Q: The target is a DUF1491 domain-containing protein from Alphaproteobacteria: MLHELKTEIWVGALIARAQIAGASAYVVKKGDLDVGSVIVKTASLNCPAELLVPSRNMSGDVIFVRFEPNQRLDGSVERSREFAIDQYIQKRIAQDRDLWVVEIEDKHGRNFLIEPVE

The starting binder is a nanobody, numbered sequentially: QVQLQESGGGLVQAGGSLRLSCAASGNIFKDYAMGWYRQAPGKEREFVAAIDVDGRINYADSVKGRFTISRDNAKNTVYLQMNSLKPEDTAVYYCASLLGIYWGQGTQVTVSS

In silico complex, binder last:
């Protein structure tokens, strides 16, 4: 059902859920209205930055997975993680003009996705 | 390739107004959220205002009610209307796409008391 929506509509629903809950949500980069992929960045003062990237489970259903930047043993912190996330986003935008990027700022770090996040 | 060029900075008395413009070259402006940032001497760059592709807006608390961001996609331009200027608004103002993919060169705003 959800993966059958036009991307523009799916993004609009995500943003509406965030806004109703009191979060800020933005389309950082608009992609293809119908079939564009969507990646979702979450960031706030209180929560480490995360990036949620679409994938599929073994049954072929759409899920989201957390992007894991290169791990560093020297005490990498939120700033280093967010920088790596932003660099990955920049690469994805350069590679895929159809890509959507949504940023959500929520004090509790919620992403408001209804698809499973693994 | 996108290039951003700011204009409209200058010297103004406290309480005055300025309008900054940021013109983008290239055809992809309409697909990016745009923002204004500023940097005062000896300080870190700070967020001022942002406007997304659908016109959703956010402001820093320090400028809310005094500054207005807008965009004109037909002209590939984003604007910052600055009213009720204060000496603490003195800074170099930068236009950027969100996430810092593209940055302008900056325009100086100086507010004298």
């Amino acid at each position: 059902m959800l993966h059958e929506l036009k991307t523009e509509i799916w993004v609009g629903a995500l943003i509406a859920r965030a806004q109703i809950a009191g979060a800020s949500a933005y389309v950082v980069k608009k992609g293809d209205l119908d079939v564009g992929s969507v990646i979702v960045k979450t960031a706030s003062l209180n929560c480490p930055a995360e990036l949620l990237v679409p994938s599929r489970n073994m049954s072929g259903d759409v899920i989201f997975v957390r992007f894991e930047p290169n791990q560093r043993l020297d005490g990498s912190v939120e700033r280093s993680r967010e920088f790596a996330i932003d660099q990955y986003i920049q690469k994805r935008i350069a590679q895929d003009r159809d890509l959507w990027v949504v940023e959500i700022e929520d004090k509790h770090g919620r992403n408001f996705l209804i698809e499973p996040v693994e | 390739q996108v290039q951003l060029q700011e204009s409209g900075g200058g010297l103004v008395q406290a309480g005055g107004s300025l309008r900054l413009s940021c013109a983008a070259s290239g055809n992809i402006f309409k697909d990016y959220a745009m923002g204004w940032y500023r940097q005062a001497p000896g300080k870190e760059r700070e967020f001022v205002a942002a406007i997304d592709v659908d016109g959703r807006i956010n402001y820093a608390d320090s400028v809310k009610g005094r500054f207005t961001i807008s965009r004109d996609n037909a002209k590939n331009t984003v604007y910052l209307q600055m009213n009720s200027l204060k000496p603490e608004d003195t800074a170099v103002y930068y236009c950027a796409s969100l996430l810092g993919i593209y940055w302008g060169q900056g325009t100086q705003v100086t507010v004298s008391s």

A: Every structure and binding effect here is a computed prediction; none is measured.

Q: Binder D52 in CDR2 hydrogen-bonds to target V27's backbone, while L99 in CDR3 rests against target V28, D86 and I89. How does D52→A with L99→R fare?

A: It is predicted to fare far worse, with no reliable placement. Alanine cannot make that hydrogen bond, and arginine may suit the partly greasy patch poorly; either could be responsible.

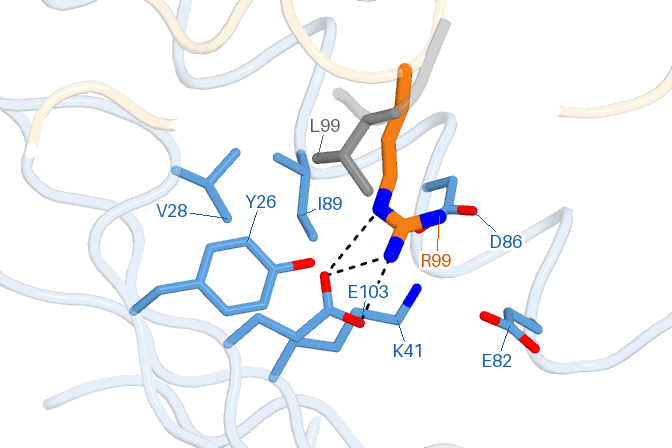
L99→R near target V28, D86 and I89, with the old side chain gray, the new orange and target residues blue. The close-ups each come from a single predicted structure, whose polar contacts are dashed; the text follows the consensus of the predictions, so the two can differ.

Q: Binder R56 in CDR2 leans on target I15. Does R56→Q, together with L99→G, make the binder stick better?

A: No, predicted binding is much worse and the pose uncertain. Both edits shorten contacting side chains, probably sacrificing packing.

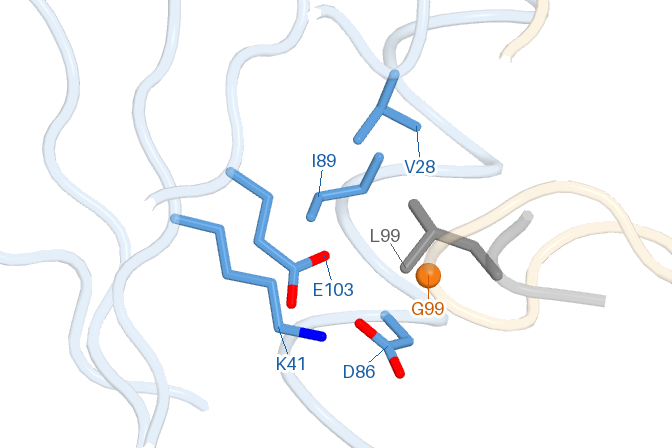
L99→G near target V28, D86 and I89.

Q: Binder N58 in CDR2 touches and hydrogen-bonds to target Y26. How does N58→D change binding?

A: It erodes predicted binding, leaving no trustworthy pose. Aspartate is similar in size, so its negative charge is the likely problem, with target E103 and E105 nearby.

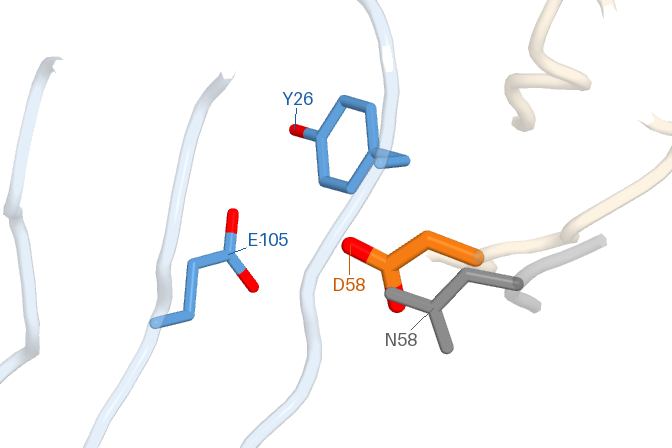
N58→D near target Y26 and E105.

Q: Beside binder D52 and its hydrogen bond, V53 contacts target V27 and K30. Is the binder improved by D52→T with V53→K?

A: It appears not; predicted binding worsens sharply, without a dependable pose. Threonine may miss the hydrogen bond, or lysine may be repelled by target K30.

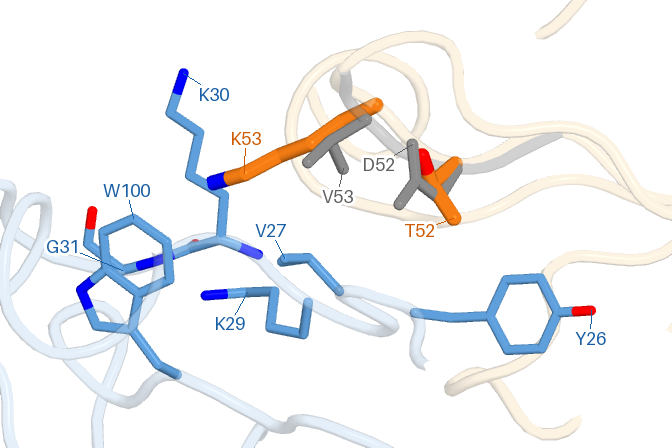
D52→T and V53→K, overlaid on the earlier pose, near target V27 and K30.

Q: Binder D54 in CDR2 grazes target V27 and K30, and I101 in CDR3 lies against the target's helical Q90 and I93. How does D54→G with I101→G fare?

A: Far worse in the prediction, which cannot settle its position. Losing isoleucine's packing is plausibly costly, though two glycines could also loosen the loops.

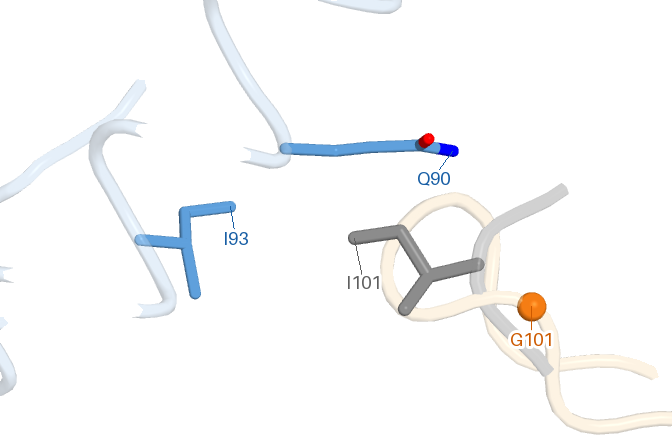
I101→G near target Q90 and I93.

Q: Binder V53 meets target V27 and K30, and N58 meets target Y26. Does V53→I with N58→R make it stick better?

A: Yes, predicted binding improves, and this becomes the baseline. Binder I53 touches target K30, while R58 keeps the Y26 contacts and forms salt bridges with target E103 and E105. Charge pairing probably helps, consistent with aspartate's result, although the edits come together.

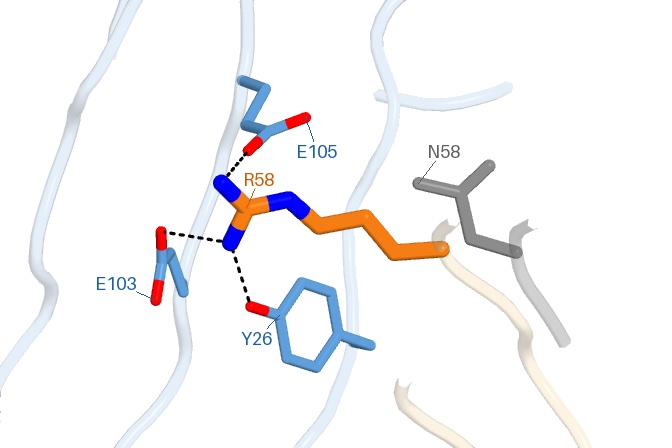
N58→R near target Y26, E103 and E105.

Q: Binder G55 in CDR2 has no lasting contact; L99, besides its packing, hydrogen-bonds through its backbone to target Q90. How do G55→D and L99→P change binding?

A: They boost predicted binding and are carried forward. Binder D55 stays clear of the target, and P99 keeps target D86, I89 and Q90 but loses V28. The contacts don't explain the gain; proline might steady the loop.

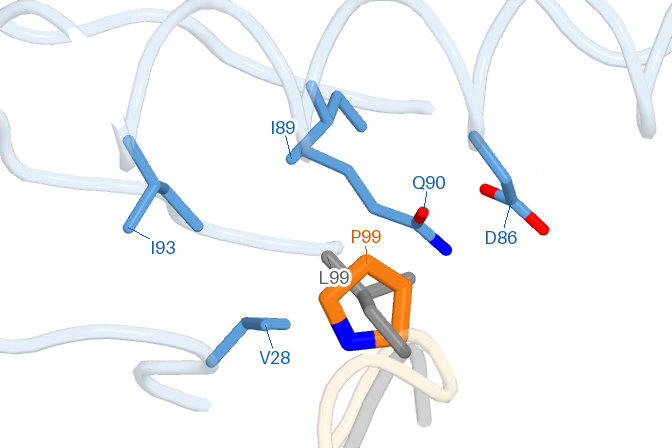
L99→P near target V28, D86, I89 and Q90.

Q: The binder's K30 in CDR1 only brushes the target's K30, and binder P99 sits against target D86 and I89. Is it improved by K30→S with P99→T?

A: It appears not; predicted binding is about level, so the baseline stays. Binder T99 shifts its packing to target I93, and binder D31 gains a salt bridge with target K30. Binder D31 and Y32 lose target K29 and I93 respectively, perhaps offsetting this.

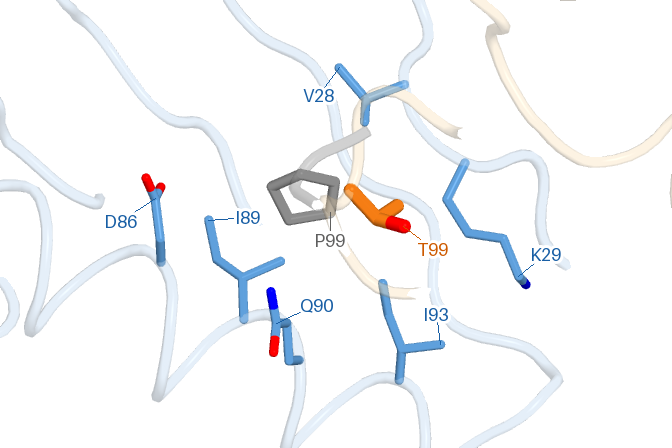
P99→T near target D86, I89, Q90 and I93.

Q: In CDR3, binder L98 rests on target Y26, and I101 on target Q90 and I93. How does L98→R with I101→L fare?

A: It is predicted to fare worse. Binder R98 gains a hydrogen bond to target Y26 and a salt bridge with E103, but L101 scarcely reaches the helix. The new polar contacts may not repay the lost packing.

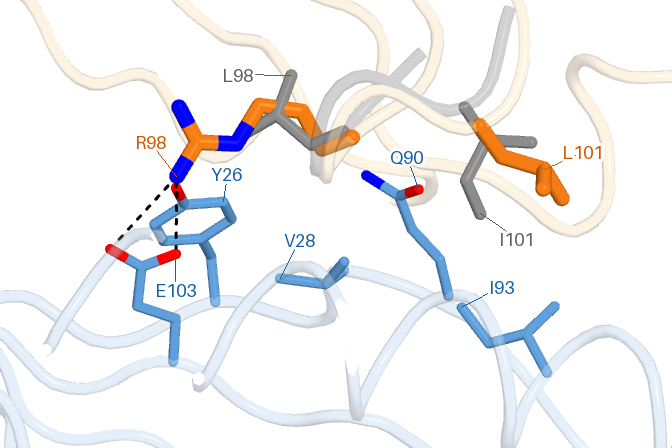
L98→R and I101→L near target Y26, Q90, I93 and E103.

Q: Binder I53 contacts target K30, and R56 now spans target I15 and Y26. Does I53→S with R56→M make it stick better?

A: No, predicted binding is far worse, with no credible pose. Serine gives up nonpolar bulk and methionine gives up charge; either loss might matter.

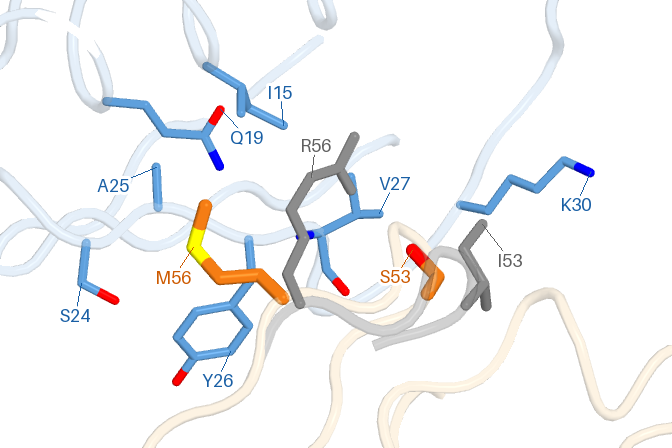
I53→S and R56→M, overlaid on the earlier pose, near target I15, Y26 and K30.

Q: Binder D52 touches target Y26 and hydrogen-bonds to V27, while binder L98 also touches Y26. How do D52→V and L98→W change binding?

A: They severely erode predicted binding, and placement is uncertain. Tryptophan may crowd the site, and valine cannot make aspartate's bond. Every D52 replacement so far fares badly, though always alongside another edit.

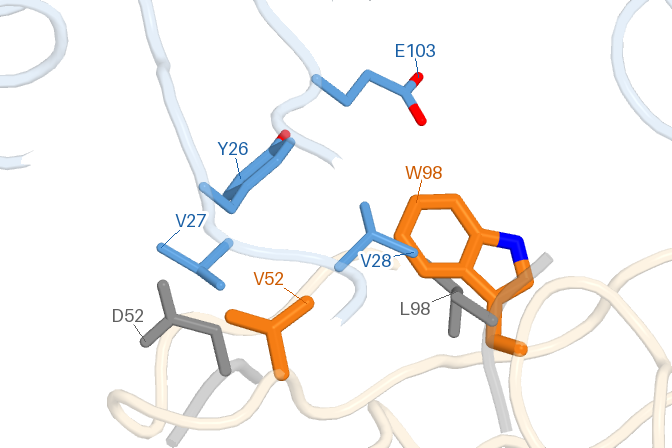
D52→V and L98→W near target Y26 and V27.

Q: In CDR1, binder K30 skims target K30, and M34 makes no regular contact. Is the binder improved by K30→S with M34→L?

A: It appears so in the prediction, giving a new baseline. Binder S30 makes a backbone hydrogen bond to target K30, while L34 stays off the interface. Removing a positive charge may help, or leucine may support the loop from within.

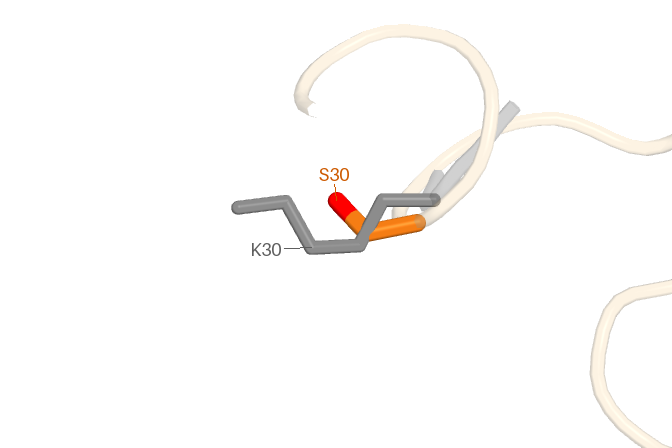
Binder K30→S, with no target residue close enough to draw.

Q: Binder P99 contacts target D86, I89 and Q90, and G100 just grazes Q90. How does P99→L with G100→S fare?

A: About equally in the prediction, so the baseline stands. Binder L98 and L99 pick up target V28, but S100 makes no lasting contact and D31 loses target K29. These shifts may cancel.

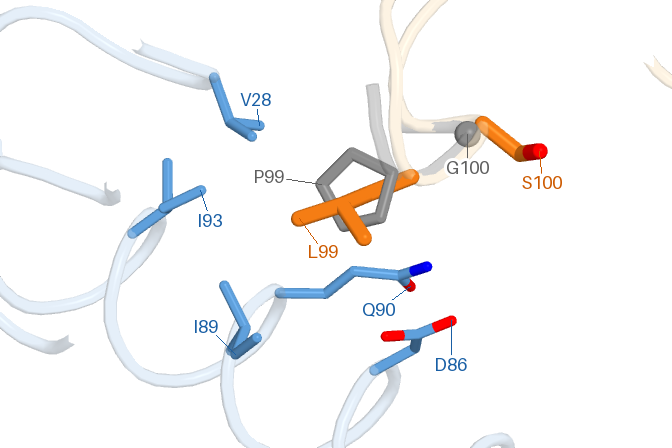
P99→L and G100→S near target V28, D86, I89 and Q90.

Q: Binder Y32 in CDR1 lies against target K29 and I93, and I101 against the target helix. Does Y32→P with I101→T make it stick better?

A: No, predicted binding falls steeply, with no convincing pose. Both edits remove packing surface, and proline could distort the neighbouring backbone, which hydrogen-bonds to target V28 and K30.

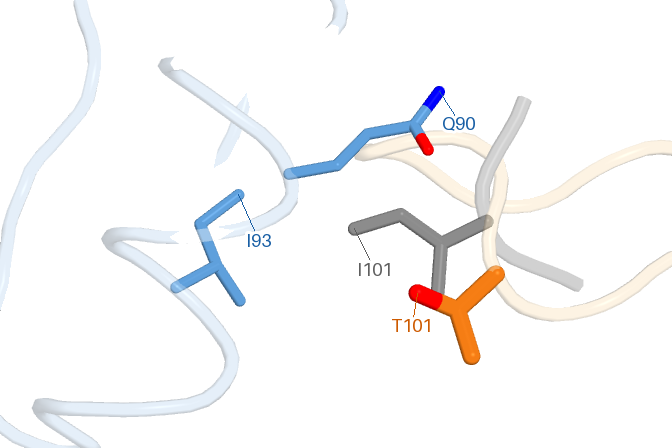
I101→T, overlaid on the earlier pose, near target Q90 and I93.

Q: Binder S30 has its backbone bond to target K30, and Y32 touches target K29 and I93. How do S30→R and Y32→L change binding?

A: They erode predicted binding. Binder R30 loses that bond and approaches target R97, while L32 retains only target K29. Repulsion between like charges and reduced packing could both contribute.

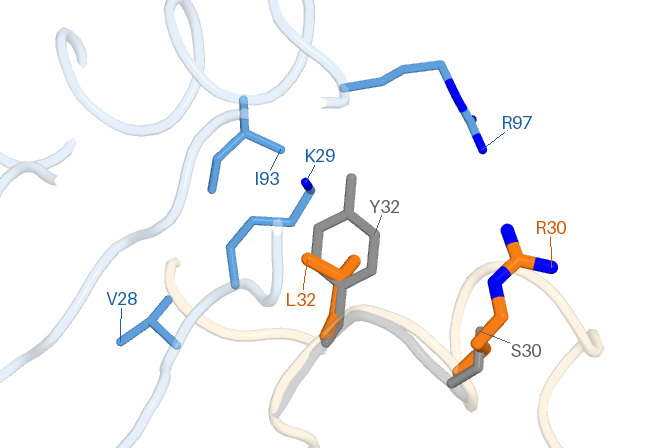
S30→R and Y32→L near target K29, I93 and R97.

Q: Binder P99 still rests against target D86 and I89. Is the binder improved by P99→T alone?

A: It appears so; predicted binding improves and the edit is kept. Binder T99 retains the backbone bond to target Q90 and moves its packing to I93, which may suit the helix better. Yet binder D31, Y32 and D52 each lose a contact, so the explanation is incomplete. This edit brings no net gain in the earlier variant with binder M34, suggesting context matters.

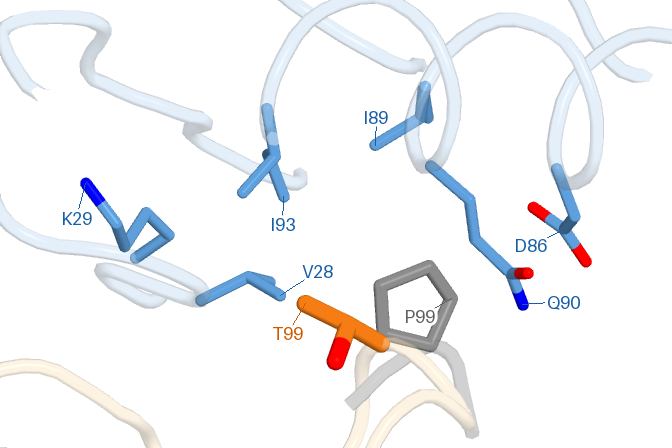
P99→T near target D86, I89, Q90 and I93.

Q: Binder I53 now touches target V27 and K30, while R58 lies on target Y26 and pairs with E105. How does I53→V with R58→P fare?

A: Worse in the prediction, so the baseline holds. Binder V53 keeps both contacts, but P58 retains only target Y26, and S30 loses its backbone bond. The missing salt bridge is the likeliest cause.

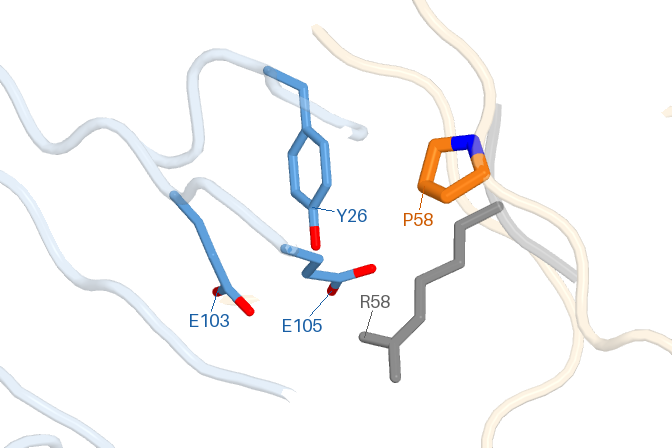
R58→P near target Y26, E103 and E105.

Q: Which design is best overall?

A: The one carrying K30→S, M34→L, V53→I, G55→D, N58→R and L99→T, confidently placed and predicted to bind far better than the start: QVQLQESGGGLVQAGGSLRLSCAASGNIFSDYALGWYRQAPGKEREFVAAIDIDDRIRYADSVKGRFTISRDNAKNTVYLQMNSLKPEDTAVYYCASLTGIYWGQGTQVTVSS

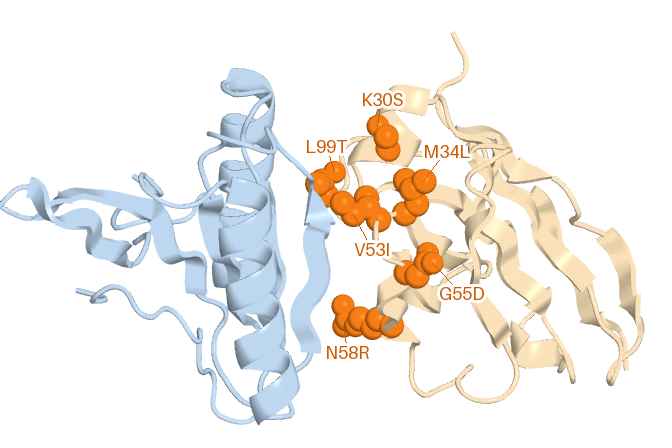
The final complex, with the target pale blue, the binder pale orange and changed side chains as orange spheres.

Q: What does this target want from a binder?

A: The predictions favor a binder that follows the target strand around Y26 to K30. Binder S30, D31 and A33 hydrogen-bond there through the backbone, D52 bonds to target V27, and Y32 and a branched nonpolar residue at 53 add packing. They favor arginine at binder 56, across target I15 and Y26, and at 58, facing the acidic E103 and E105. Against the target's Q90 and I93, they favor threonine at binder 99 and isoleucine at 101, with leucine retained at 98.

They disfavor negative charge at binder 58. Less certainly, because those edits come in pairs, they disfavor positive charge at 30 or 53, shrinking Y32, and replacing D52, R56 or I101.